Target sequence (an ASCH domain-containing protein from Alphaproteobacteria): MKHLIEVYPFAYHKILGGQRKIDLRLYLKRFHNIRVGDTIEYVNAETKSCLLREVKGIALFQDFKTLIDMLPPEMIGYHDREEIRLRVERQYSKEEQQKYGVCALFIAEPETAKVVKMNFLERSA

Starting sequence of the 69-residue minibinder: MSAIIVRFDEDIKDKELVKVLLGILQKVWKRAENGEDDEEAKYVKKKYKKLKKIYKKVKDDDDDDEDED

Predicted starting complex, target first:
């Protein structure tokens, strides 16, 4: 099954470049049907470029504080956990975390293959 | 810490992702034992053992990886 997630350009490029293998977000209702083996289409909010990743794991927690303490910052694309904590606190309130919970999506390229840029530019599917 | 769920692909080939998932499960298991949450500890222990077998398979240099616990 394929799921669409629109992301800011910096997040898009961290995923594209391989610096972000772990995607942190609120566990919003529309993500409740994401299963291991599903595909995520990440869409650059500005350029509308897209890329595909496969869900290899899912971790569900009550808040980002506990989750971030257990993760290597470099797999999220940061140098240390404090940078991640400051960013999620700016982006997601404590109230939102308590209401929805949080998740870590462990992602990988769907296949070990060269990037197929023609599909990338011509169509999102 | 009672509402933790961890799911993973049993065919994971990325050794780095598997190590991170193992680390999460190991820490959650220790916290569940310290808090005497037997249900969570049992759940996490089961997931940890399964993922550790996967990790042994994805290690690329030891011929004993499949059998080592």
């Amino acid at each position: 099954m394929k799921h669409l997630i629109e992301v800011y350009p910096f997040a898009y490029h961290k995923i594209l470049g391989g610096q972000r293998k772990i995607d942190l977000r609120l566990y919003l209702k529309r993500f409740h049907n994401i299963r291991v083996g599903d595909t995520i289409e990440y869409v650059n909010a500005e350029t509308k470029s897209c890329l595909l990743r496969e869900v290899k794991g899912i971790a569900l927690f009550q808040d980002f504080k506990t989750l971030i303490d257990m993760l290597p910052p470099e797999m999220i694309g940061y140098h240390d956990r404090e940078e991640i904590r400051l960013r999620v606190e700016r982006q997601y309130s404590k109230e939102e975390q308590q209401k929805y919970g949080v998740c870590a999506l462990f992602i990988a390229e769907p296949e070990t293959a060269k990037v197929v840029k023609m599909n990338f530019l011509e169509r999102s599917a | 810490m009672s509402a933790i769920i961890v799911r993973f692909d049993e065919d994971i080939k990325d050794k780095e992702l598997v190590k991170v998932l193992l680390g999460i499960l190991q820490k959650v298991w220790k916290r569940a034992e310290n808090g005497e949450d037997d249900e969570e500890a049992k759940y996490v222990k089961k997931k940890y053992k399964k993922l550790k077998k996967i990790y042994k398979k994805v290690k690329d240099d030891d011929d004993d990886d499949e059998d080592e616990d």

The target site combined a strand running through Lys56, Ile58, Leu60 and Phe61 with a largely hydrophobic surface formed by Met70, Leu71, Pro72, Met75 and Phe106. In the starting design, binder residues Ile5, Arg7 and Asp9 made backbone hydrogen bonds to that strand, while the binder's first helix lay against the hydrophobic surface.

All structures and binding outcomes described here were computed, not measured. Each mutant was compared with the reference, the best design up to that point, which was initially the starting design.

## Mutant 1: V28Y

The V28Y replacement was predicted to leave binding about the same. Val28, in the binder's first helix, rested on target Met70, and tyrosine reached Phe61 as well. The added aromatic contact brought no evident benefit, and valine was retained.

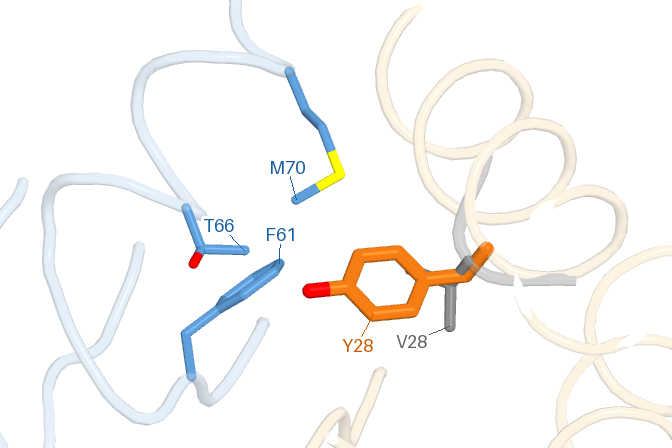
The V28Y replacement, with the old side chain in gray, the new one in orange and target Phe61, Thr66 and Met70 in blue. In every panel, a dashed line is a polar contact in that particular model; some don't hold up in repeat predictions, and the text doesn't count them.

## Mutant 2: F8L

F8L was predicted to diminish binding sharply. Phe8, in the binder's strand, only grazed target Val36, Lys56 and Gly57, and the mutant could not be placed on the target with confidence. Such slight contacts did not explain the loss; the ring may instead have supported the binder's own structure.

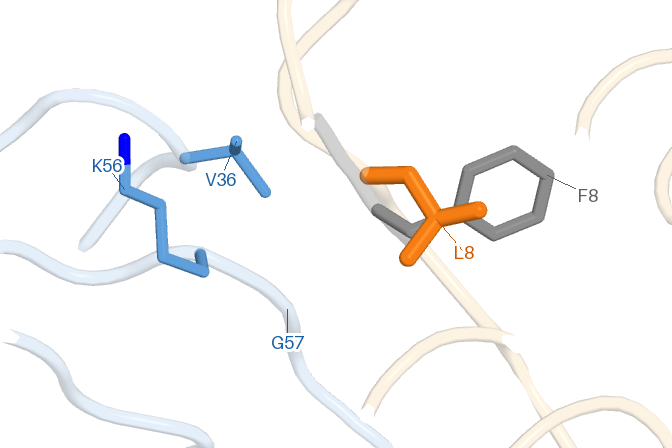
The F8L replacement with target Val36, Lys56 and Gly57.

## Mutant 3: V6K

Predicted binding diminished with V6K. Val6, in the binder's strand, had made only light contact with target Ile58 and Ala59. Lysine hydrogen-bonded to Tyr27 and the Ile58 backbone and lay against Ile58 and Leu60. However, binder Ile5 lost its backbone bond and packing with Leu60, and Ile4 left target Phe61, while binder Ser2 and Ala3 gained contacts. This suggested that losing the strand-favoring valine shifted the pairing unfavorably.

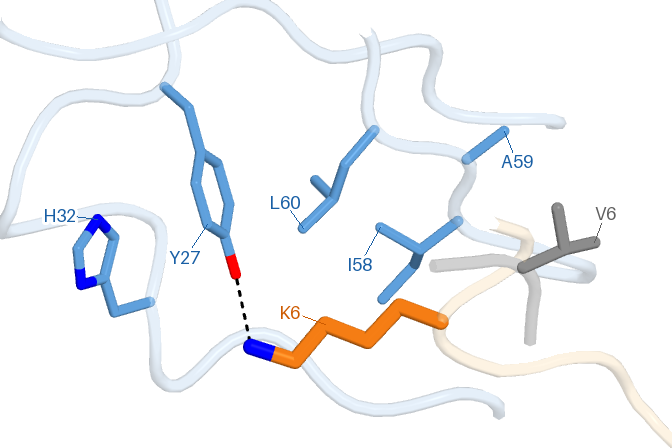
The V6K replacement with target Tyr27, His32, Ile58, Ala59 and Leu60.

## Mutant 4: E16D

E16D was predicted to boost binding, and this mutant became the reference. Both acidic side chains, early in the binder's first helix, lay against target Met75. Elsewhere, binder Ser2 gained contact with target Gln62, and binder Ile12 with target Lys56. The shorter aspartate may have helped the helix and preceding loop settle, although its own contact did not account for the gain.

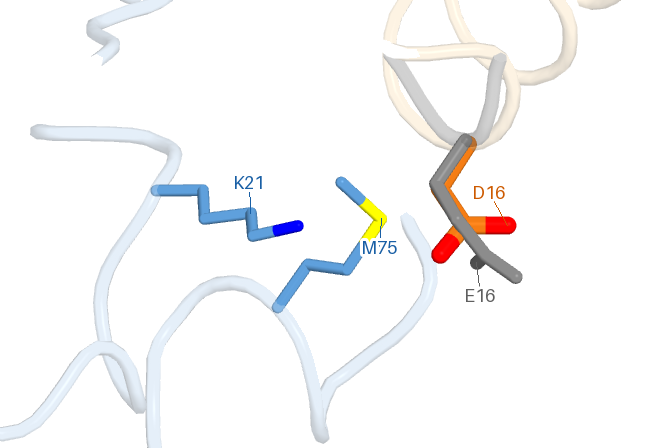
The E16D replacement with target Lys21 and Met75.

## Mutant 5: D62H

With D62H, predicted binding was essentially unchanged. Neither residue at this position in the binder's second helix made a persistent target contact, so removing the negative charge probably had little bearing on the interface.

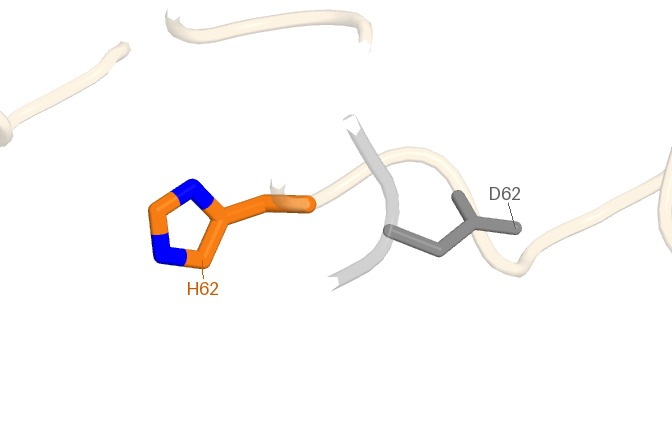
The D62H replacement, with no target residue near enough to be drawn.

## Mutant 6: S2A

S2A had no appreciable effect on predicted binding. Ser2, in the binder's N-terminal loop, touched target Gln62, whereas alanine, lacking the hydroxyl, found no stable partner. This peripheral contact appeared dispensable.

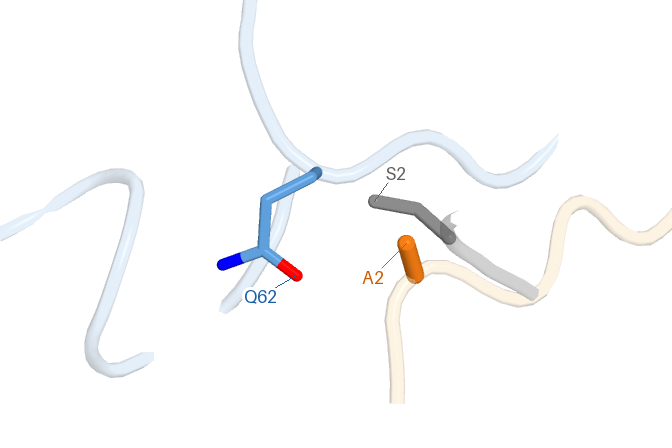
The S2A replacement with target Gln62.

## Mutant 7: V28T

The V28T mutant was predicted to bind about as well as the reference. Binder Val28 now lay against target Phe61 and Met70, and the similarly sized but more polar threonine held neither. Binder Ser2 also left target Gln62. Possibly in compensation, binder Ala3 met target Phe61, and binder Ile4 gained packing and a backbone hydrogen bond with target Leu60.

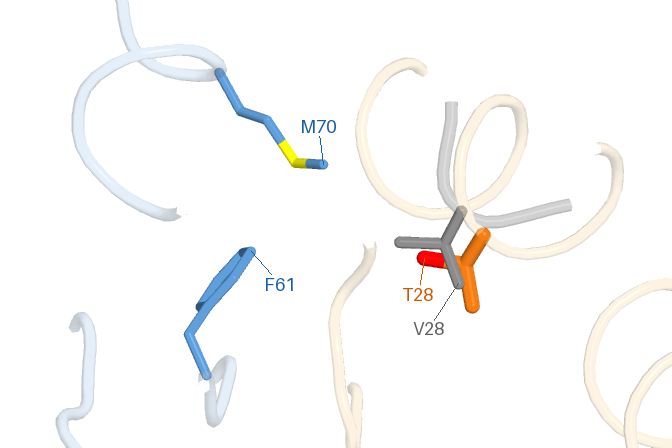
The V28T replacement with target Phe61 and Met70.

## Mutant 8: F8S

A large drop in binding was predicted for F8S. Serine skimmed target Val36, Lys56 and Gly57 just as phenylalanine had, and binder Ile4 gained contact with target Met70, so the interface offered no explanation. That both a small polar residue and an aliphatic one fared badly pointed to a structural role for the large ring.

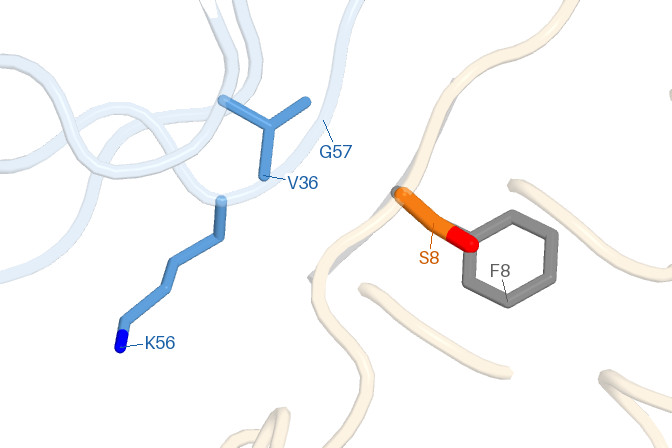
The F8S replacement with target Val36, Lys56 and Gly57.

## Mutant 9: I24L

The I24L replacement was predicted to boost binding and was carried forward with E16D as the new reference. Ile24, in the binder's first helix, sat among target Phe61, Met70, Leu71 and Phe106. Leucine kept all but Phe106, and binder Leu17 lost contact with target Met75. The gain therefore did not come from added contacts. Leucine branches farther from the backbone and favors helices more than isoleucine does, which may have given a less strained fit.

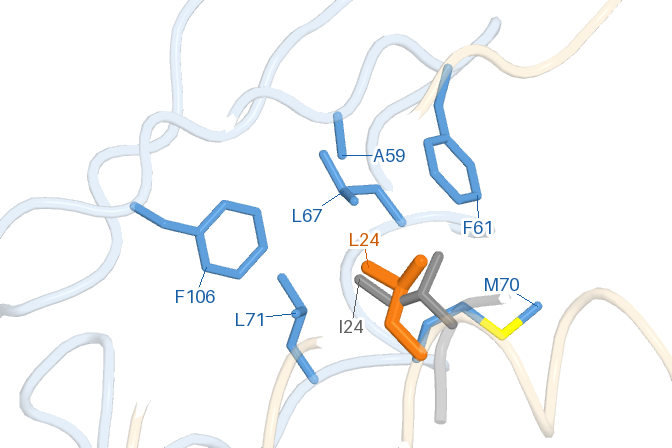
The I24L replacement with target Ala59, Phe61, Leu67, Met70, Leu71 and Phe106.

## Mutant 10: R31Y

R31Y was predicted to diminish binding. Arg31, late in the binder's first helix, only brushed target Thr66 and Met70. Tyrosine settled against Met70, but binder Leu24 lost contact with target Leu71. A rigid ring at this edge may have nudged the helix out of its preferred position.

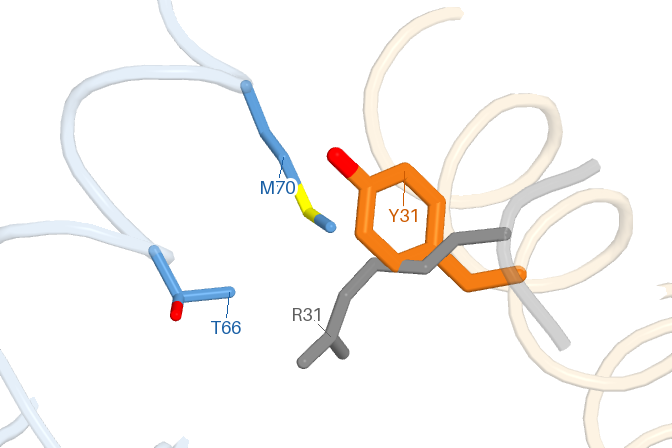
The R31Y replacement with target Thr66 and Met70.

## Mutant 11: S2R

Predicted binding held roughly steady with S2R. In the current reference, binder Ser2 hydrogen-bonded to target Gln62, which the long, charged arginine scarcely reached. As with alanine, giving up this interaction cost little. Binder Leu24 again lost target Leu71, so that loss alone was unlikely to explain the R31Y result.

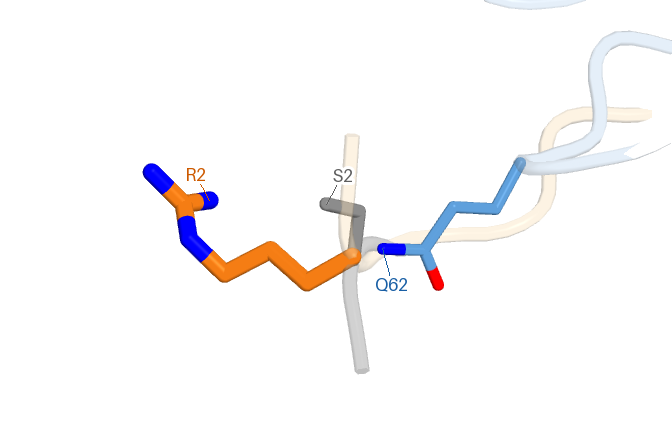
The S2R replacement with target Gln62.

## Mutant 12: V20L

V20L was predicted to diminish binding greatly. Val20, in the binder's first helix, fitted against target Pro72 and Met75. Leucine kept these and extended to Ile22 and Phe106, while binder Asp16 formed a salt bridge with target Lys21. The added contacts did not explain the decline, but the longer side chain may have crowded a space suited to valine.

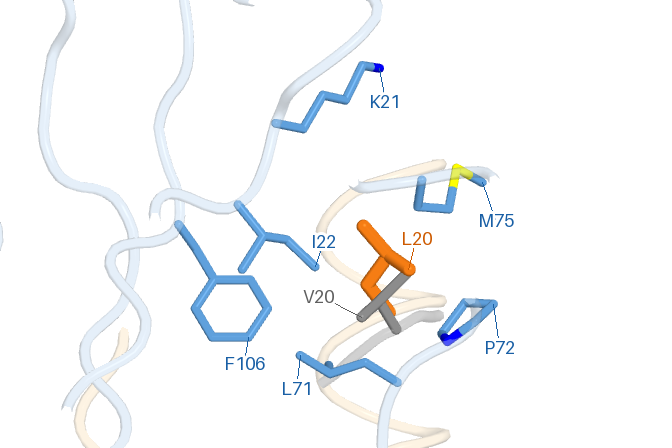
The V20L replacement with target Lys21, Ile22, Leu71, Pro72, Met75 and Phe106.

## Mutant 13: V28A

Little change in binding was predicted for V28A. Alanine gave up valine's packing against target Phe61 and Met70, retaining only a glancing contact with Met70, which binder Ile4 now also touched. Together with the tyrosine and threonine mutants, this indicated that position 28 tolerated a range of sizes and polarities.

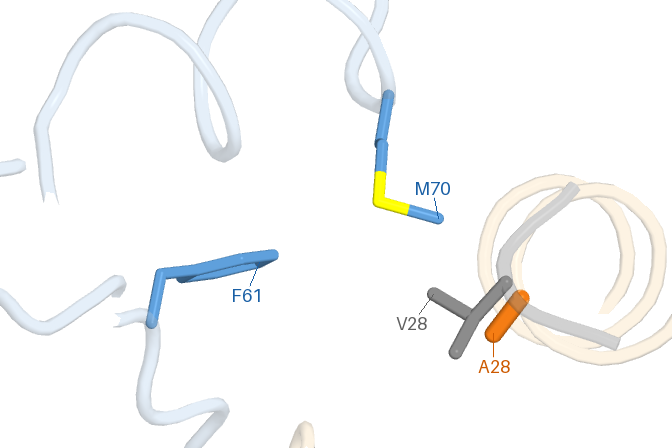
The V28A replacement with target Phe61 and Met70.

## Mutant 14: F8L

F8L, now made alongside E16D and I24L, was again predicted to diminish binding severely. This time leucine could be placed, and it lightly touched target Val36, Lys56 and Gly57, as phenylalanine did. Binder Leu24 also regained target Phe106. The contacts again gave no reason for the loss, consistent with Phe8 acting through the binder's fold.

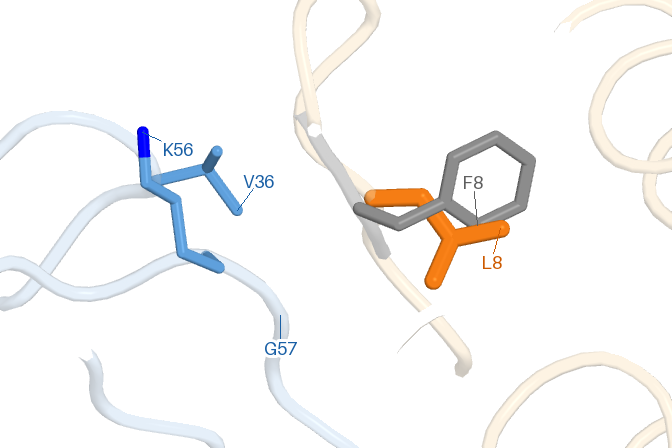
The F8L replacement with target Val36, Lys56 and Gly57.

## Mutant 15: L21E

Predicted binding diminished steeply with L21E. Leu21, in the binder's first helix, lay against target Phe106, and glutamate did too. Binder Val28 lost target Met70, while binder Ile4 and Leu17 gained target Met70 and Met75, respectively. The likely cost was that of shielding a carboxylate from water beside an aromatic ring, with no positive partner to offset it.

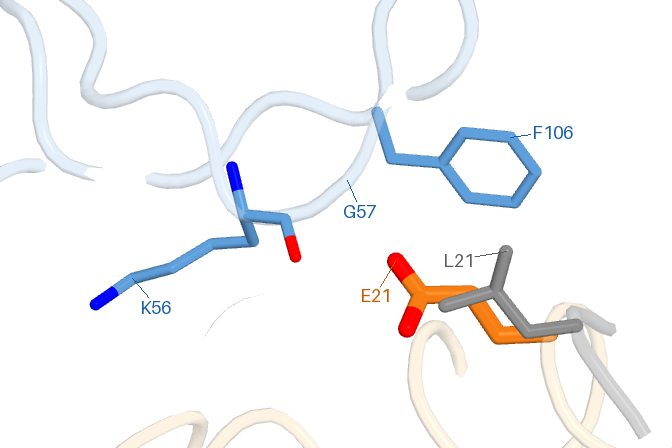
The L21E replacement with target Lys56, Gly57 and Phe106.

## Mutant 16: L17F

The L17F mutant was predicted to have diminished binding. Leu17, early in the binder's first helix, nestled among target Lys21, Lys56 and Phe106, and phenylalanine added Met75 and Ile107. However, binder Asp9 and Ile12 lost their packing with target Lys56, binder Asp14 lost its salt bridge to target Lys21, and binder Arg7 approached the like-charged target Arg35. The bulkier ring appeared to gain hydrophobic contact by displacing the neighboring loop.

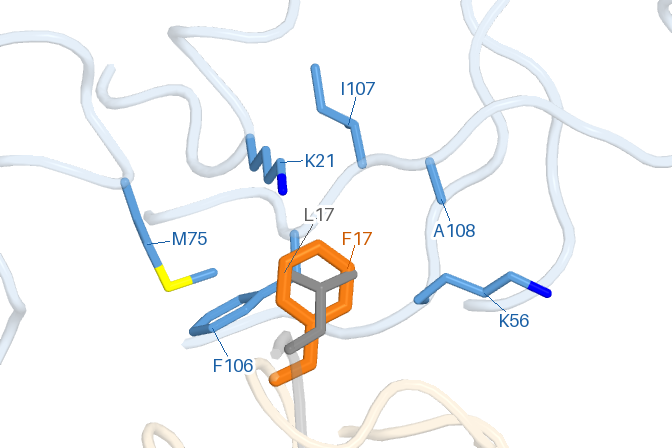
The L17F replacement with target Lys21, Lys56, Met75, Phe106, Ile107 and Ala108.

## Final design and target preferences

The best design was mutant 9, which carried E16D and I24L. It had a confidently modelled interface and was predicted to bind far better than the starting design.

Final sequence: MSAIIVRFDEDIKDKDLVKVLLGLLQKVWKRAENGEDDEEAKYVKKKYKKLKKIYKKVKDDDDDDEDED

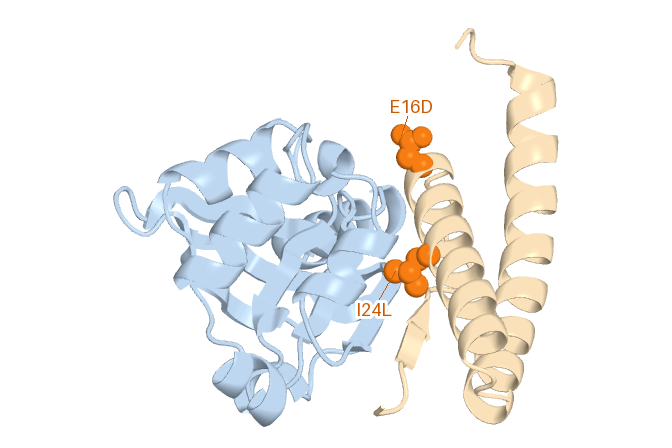
The final complex, with the target in pale blue, the binder in pale orange and the side chains changed by E16D and I24L as orange spheres.

The predictions favored a binder strand paired with the target's, with Ile5, Arg7 and Asp9 hydrogen-bonded to the backbone of target Leu60, Ile58 and Lys56, respectively. Within this strand, valine was preferred to lysine at position 6, and phenylalanine to leucine or serine at position 8. In the adjoining loop, Asp9 and Asp14 supplied salt bridges to target Lys56 and Lys21, although neither was itself varied.

Along the binder's helix, the predictions favored aliphatic side chains of closely matched size: Leu17 and Leu21 against target Phe106, Val20 against Pro72 and Met75, and Leu24 against Phe61, Met70 and Leu71. Aspartate was preferred to glutamate at position 16, whereas positions 2, 28 and 62 tolerated every replacement tried. The changes to avoid, by these predictions, were removing the ring at position 8, placing lysine at 6 or a negative charge at 21, enlarging residues 17 or 20, and introducing tyrosine at 31, even where the new side chain touched more of the target.